Client: My target is a DRBM domain-containing protein from Armillaria, possibly just one domain of it.

Target: MPSNRGTVELNNYLQSKGMLASLSWIESISGPRYGPTWTCICKIDGQVRGIGTGAQKHVARDVAASQALNTLIERHQ

Starting nanobody: QVQLVESGGGSVQAGGSLRLSCAASGRTSNVRFLAWFRQAPGKERENVAVIIVSNGSTYYAESVKGRFTISRDNAKNTVYLQMNSLKPEDTAVYYCAALVPLPDDDDGNFGHTYWGQGTQVTVSS

This is the structural model for those sequences.
């Protein structure tokens, strides 16, 4: 299942457009120390393009990145 | 150390509107982002909307775009969620969240998320 692919796909897309330097992250943690929740915000050119949560940082990052990628890729059929 | 108190939840018929408020108190000067999340029974908590404190930029989940509006009253440290054209699928506990950077951070982009206690929104058909 491609649940861990969001960050990789976003990085590849941004690199292909020469925009990788525009990517930045805000990461945070909350909840009990034995079961914390990660929140990750994906920004592109200073704009929030995705936000994810998860029990692990990479899960939260991948959710946020997938949202950001969807925003960047216009849907045309 | 930020405290968040949500209000404005309740029951409404489909098609109706509600406005949620979230009052932030404590050490609010360093809040970078304010957000609304929601959690329906049996589902994971999901983002609804975000506002960046520094420039007012907003982000919305696709499922609420065009129906929900996040806004902020700078003078009162209050964030709002105007919810229009409500659907039964919007039924959830809604949580206010604030992201505050840690003093010791490598890139200035790591912190803690503070959550409110939540307010119930119920949309009946």
């Amino acid at each position: 299942m491609p649940s861990n692919r969001g960050t990789v796909e976003l990085n590849n897309y941004l690199q292909s457009k020469g925009m990788l330097a525009s990517l930045s992250w805000i990461e945070s943690i909350s909840g009990p120390r034995y079961g914390p929740t990660w929140t990750c915000i994906c920004k592109i050119d200073g704009q929030v393009r995705g936000i994810g949560t998860g029990a692990q940082k990479h899960v939260a990052r991948d959710v946020a990145a997938s949202q950001a990628l969807n925003t960047l890729i216009e849907r045309h059929q | 150390q930020v405290q968040l108190v949500e209000s404005g939840g309740g029951s409404v018929q489909a098609g109706g509107s509600l406005r949620l408020s979230c009052a932030a108190s404590g050490r609010t000067s360093n809040v970078r982002f304010l957000a609304w999340f929601r959690q329906a029974p049996g589902k994971e908590r999901e983002n609804v909307a975000v506002i960046i404190v520094s420039n007012g930029s907003t982000y919305y989940a696709e499922s609420v775009k065009g129906r929900f509006t996040i806004s902020r009253d700078n003078a009162k440290n209050t964030v709002y969620l105007q919810m229009n054209s409500l659907k039964p699928e919007d039924t959830a506990v809604y949580y206010c969240a604030a992201l505050v950077p840690l003093p010791d951070d490598d890139d200035g982009n790591f912190g803690h998320t503070y959550w409110g206690q939540g307010t119930q929104v119920t949309v009946s058909s």

Where is the site?

Consultant: Mainly on the target's β-strands, with a helix alongside. All structures and binding effects here come from prediction, not laboratory testing. Numbering is sequential along each chain.

Client: Might the nanobody with I52E+G111L be expected to bind more poorly?

Consultant: No; it should bind far better, and becomes the baseline. In CDR2, E52 trades packing on target V48 for a salt bridge with target K43. In CDR3, L111 keeps glycine's backbone hydrogen bonds, adds one to target S28, and packs on target I26 and S28. Either mutation could drive the gain.

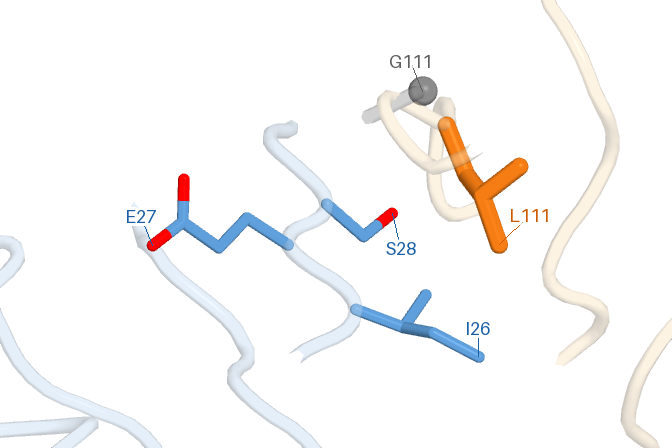
G111L beside target I26, E27 and S28, with old side chains gray, new ones orange and target residues blue. Dashes in these pictures mark polar contacts in a single prediction; some don't hold up in repeat predictions, and the text doesn't count them.

Client: How does predicted affinity change with E52H+F110V+T113F?

Consultant: It falls sharply, with no reliable pose. Histidine probably cannot sustain the salt bridge, valine offers less surface, and F113 lacks the hydroxyl that bonds to target S28.

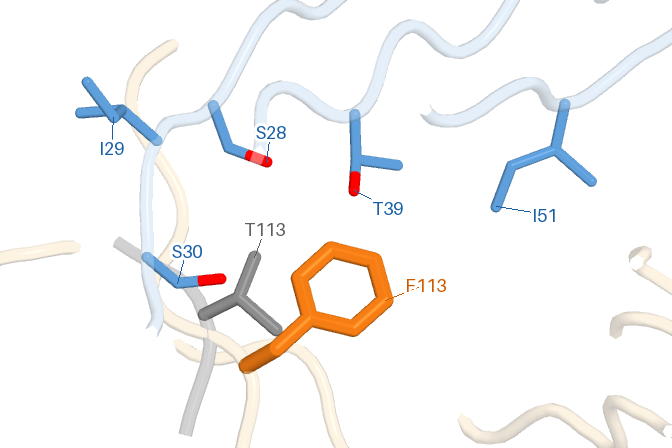
T113F near target S28, I29 and S30.

Client: Would F110L+H112R disrupt binding?

Consultant: No, predicted binding looks undisturbed, and the baseline stays. L110 retains target E27 but leaves I29 and W38, while R112 loses histidine's hydrogen bond to the target's I29 backbone. Those CDR3 contacts seem dispensable here.

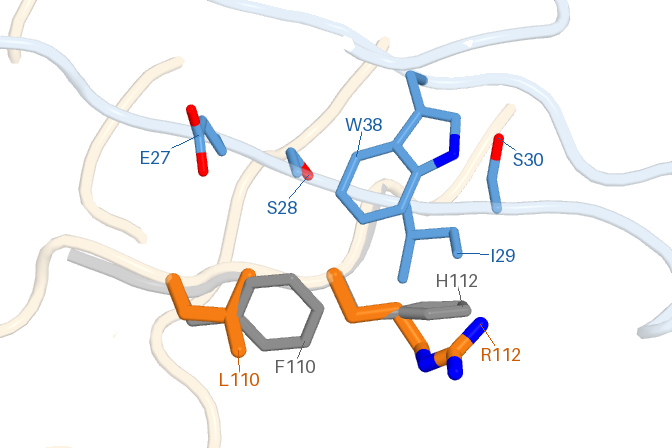
F110L and H112R near target E27, I29 and W38.

Client: Does F33D+S57A+H112Y bind more tightly or loosely than the baseline?

Consultant: Far more loosely, by prediction, with no dependable placement. D33 in CDR1 puts charge where a ring covered the target's hydrophobic I26, I41 and V48, plausibly a costly swap. A57 also lacks serine's hydroxyl for target Q47; Y112's part is unclear.

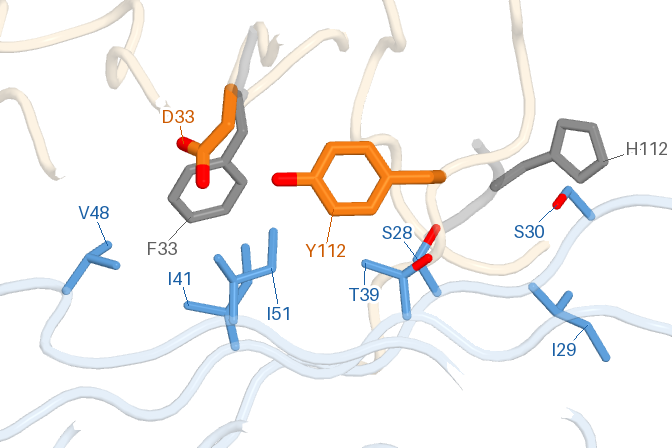
H112Y and F33D, laid onto the earlier design's pose, near target I29, I41 and V48.

Client: Say whether E52T+Y59P+N109Q raises binding.

Consultant: It doesn't; predicted binding drops steeply and the pose is uncertain. T52 gives up the charge, and proline removes the CDR2 ring lying along target V48 to I51. Either might matter more than lengthening N109, which bonds through its backbone.

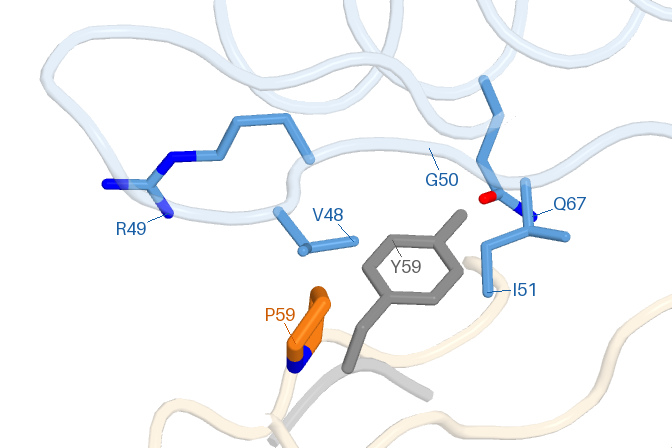
Y59P near target V48 to I51 and Q67.

Client: Does Y59I+L99I+N109I affect binding?

Consultant: It seems to: predicted binding weakens. I59 covers less strand and cannot hydrogen-bond to target Q67. In CDR3, I99 shifts from target S28 to I41, and I109 loses the backbone bond to target E27. New CDR2 hydrogen bonds apparently don't compensate.

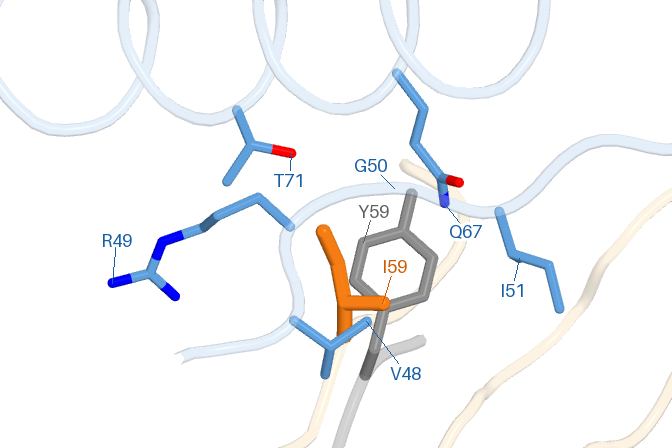
Y59I near target R49, I51 and Q67.

Client: Should F33Y+L99F+F110L bind more poorly?

Consultant: No; it should bind better, and this design becomes the baseline. Y33 gives up packing on target I26 and V48 but keeps I41 and hydrogen-bonds to K43. The larger F99 reaches target T39 as well as S28. L110 again keeps only target E27, so the new rings are likelier contributors.

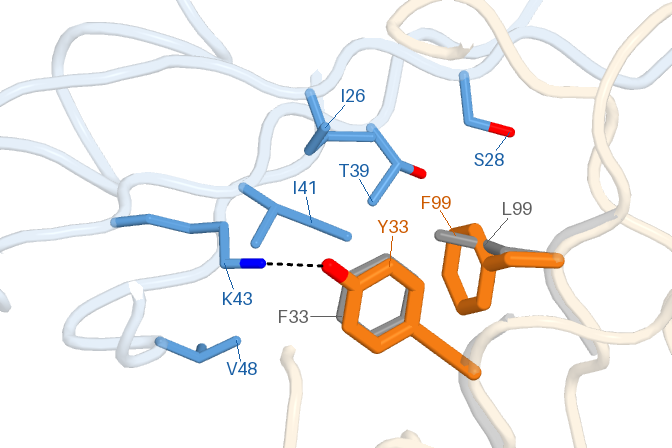
F33Y and L99F near target S28, T39, I41 and K43.

Client: What happens to predicted affinity with F99Y+L110V?

Consultant: It falls. Y99 adds a hydrogen bond to target T39, but the shorter V110 only grazes target E27, and binder Y59 loses its bond to the target's R49 backbone. An added hydrogen bond need not repay the cost of taking a hydroxyl out of water.

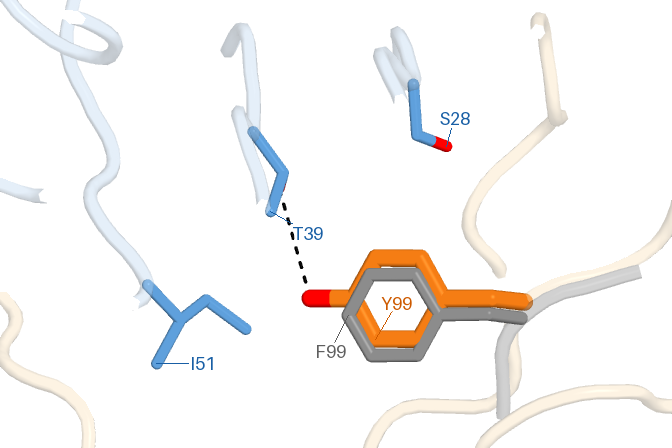
F99Y near target S28, T39 and I51.

Client: Would V50E+F99S disrupt binding?

Consultant: Yes, severely in the prediction, which finds no trustworthy pose. E50 brings charge to a CDR2 position resting on target I51, and S99 removes the ring over target S28 and T39. Both probably undermine hydrophobic packing.

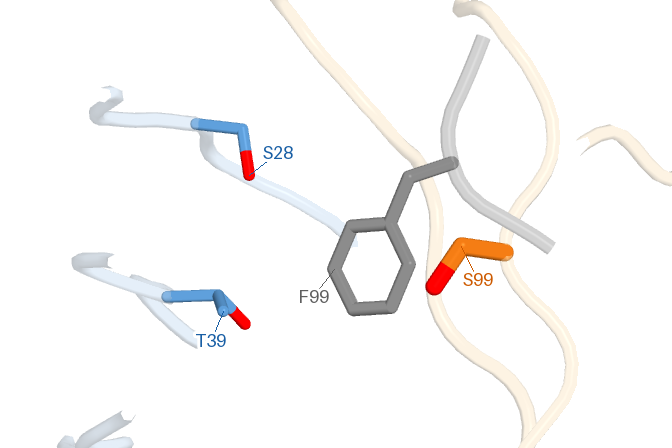
F99S near target S28 and T39.

Client: Is E52Y+Y59H tighter or looser than the baseline?

Consultant: Looser, as modelled. Y52 finds no lasting contact, and binder Y33 also lets go of target K43. The smaller H59 bonds to the target's V48 backbone but loses tyrosine's bonds to R49 and Q67.

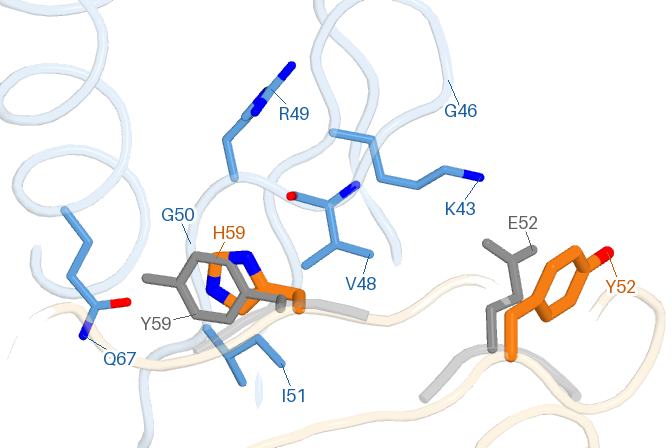
Y59H and E52Y near target K43, V48, R49 and Q67.

Client: Does E52D+S57V raise binding?

Consultant: It doesn't; it lowers predicted binding. D52 keeps the charge but misses target K43, perhaps through shorter reach. V57 cannot make serine's hydrogen bond to target Q47.

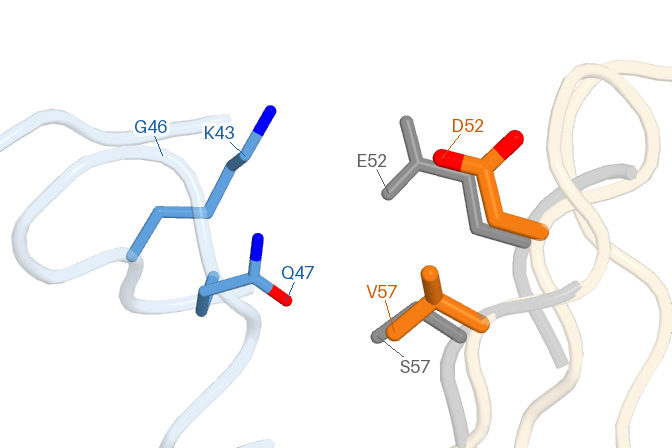
E52D and S57V near target K43 and Q47.

Client: Tell me whether R32G+Y33N+Y59R affects binding.

Consultant: It seems to: predicted binding weakens greatly, leaving no credible pose. G32 removes a positive charge near target K43, which could help, but both interface tyrosines go too, and R59 may repel target R49.

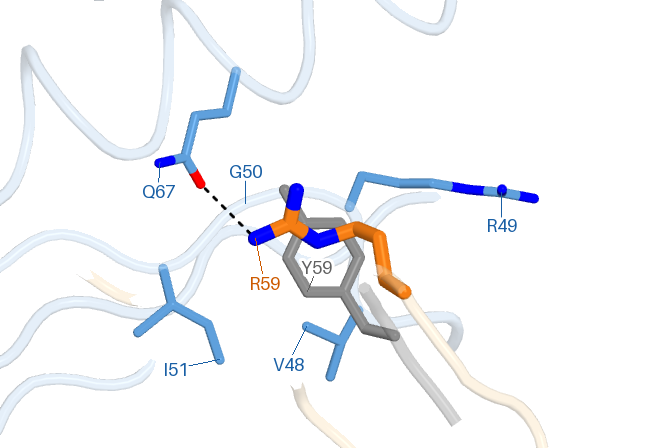
Y59R near target V48, R49 and Q67.

Client: Might Y33F+E52D+H112E bind more poorly?

Consultant: Yes, poorer binding is expected. F33 regains target I26 and V48 but loses the K43 hydrogen bond, and E112 loses the bond to target I29. D52 does form the salt bridge here, so aspartate can reach, though apparently less reliably.

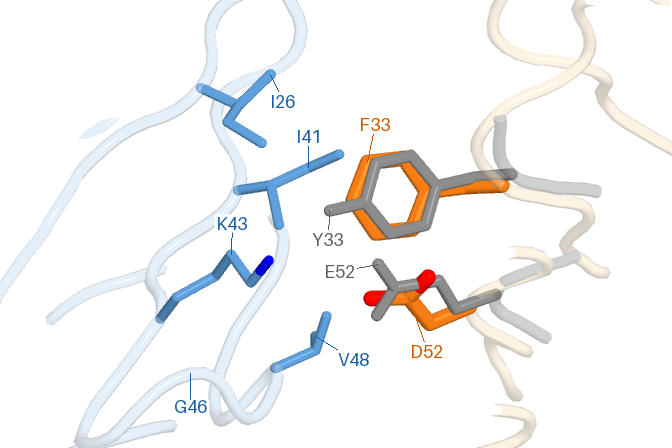
Y33F and E52D near target I26, I41, K43 and V48.

Client: Describe the change in predicted affinity from S57N+Y59W.

Consultant: It falls. N57 still bonds to target Q47. W59 keeps much of the packing but loses target I51 and the hydrogen bond to Q67, suggesting that tyrosine's shape and hydroxyl matter more than bulk.

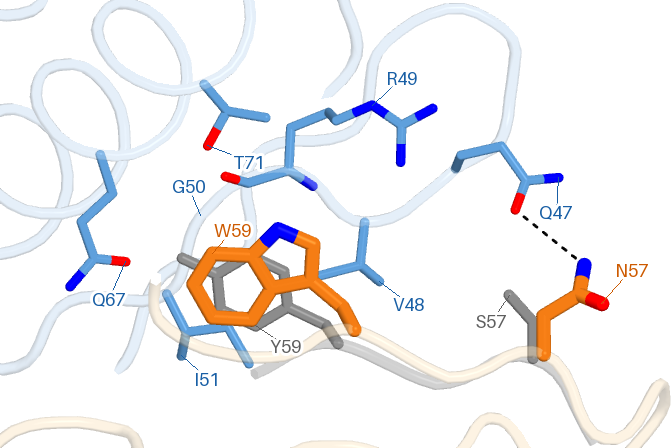
Y59W and S57N near target Q47, I51 and Q67.

Client: Would F99V+H112K disrupt binding?

Consultant: Yes, predicted binding suffers badly. V99 scarcely reaches target S28, K112 loses the bond to target I29, and binder N109's backbone bond to target E27 disappears. Since arginine at 112 seemed tolerable, the missing ring is my main suspect.

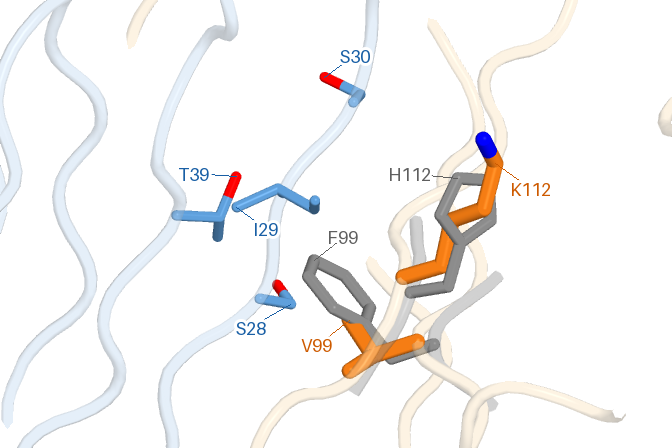
H112K and F99V near target S28, I29 and T39.

Client: Does P101A+D105N+G108P bind more tightly or loosely?

Consultant: More tightly, by prediction, so it becomes the baseline. These CDR3 positions make little or no target contact before or after, so their contacts don't explain it. The loop may settle differently: binder F99 gains target I51 and H112 a backbone bond to target S28, while L110 leaves target E27.

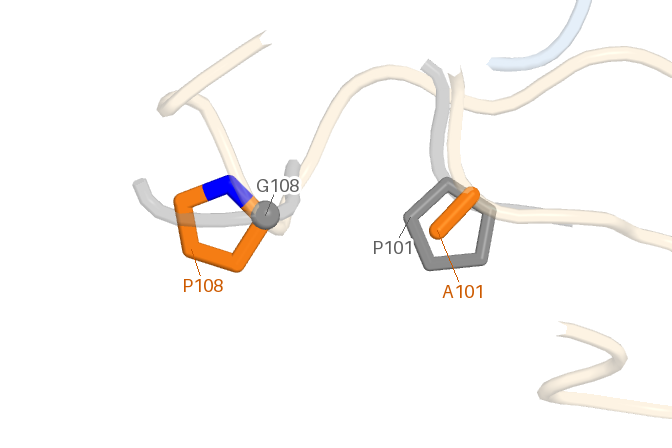
G108P and P101A, with no target residue close enough to draw.

Client: Which design is best overall?

Consultant: That one, with a confidently modelled interface and far better predicted binding than the start. It carries F33Y+I52E+L99F+P101A+D105N+G108P+F110L+G111L.

Final sequence: QVQLVESGGGSVQAGGSLRLSCAASGRTSNVRYLAWFRQAPGKERENVAVIEVSNGSTYYAESVKGRFTISRDNAKNTVYLQMNSLKPEDTAVYYCAAFVALPDNDDPNLLHTYWGQGTQVTVSS

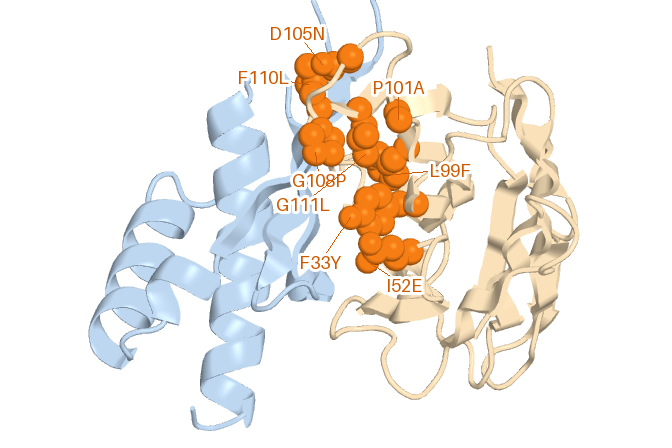
The final complex, target pale blue and binder pale orange, with side chains that differ from the start as orange spheres.

Client: What does this target want from a binder?

Consultant: The predictions favor CDR3 backbone pairing with target E27 to I29, supported by binder L111's packing and T113's hydroxyl. They favor hydrophobic cover for target I51 from binder F37, V50 and F99, and binder Y33 and E52 together engaging target K43. On the binder's CDR2, they favor a small polar residue at 57 for target Q47, and tyrosine at 59, lying along the target strand and bonding to Q67.

They disfavor charge at binder 33 or 50, small residues at 99, and replacing E52 or Y59. Every design changes several positions together, so these individual preferences remain inferences.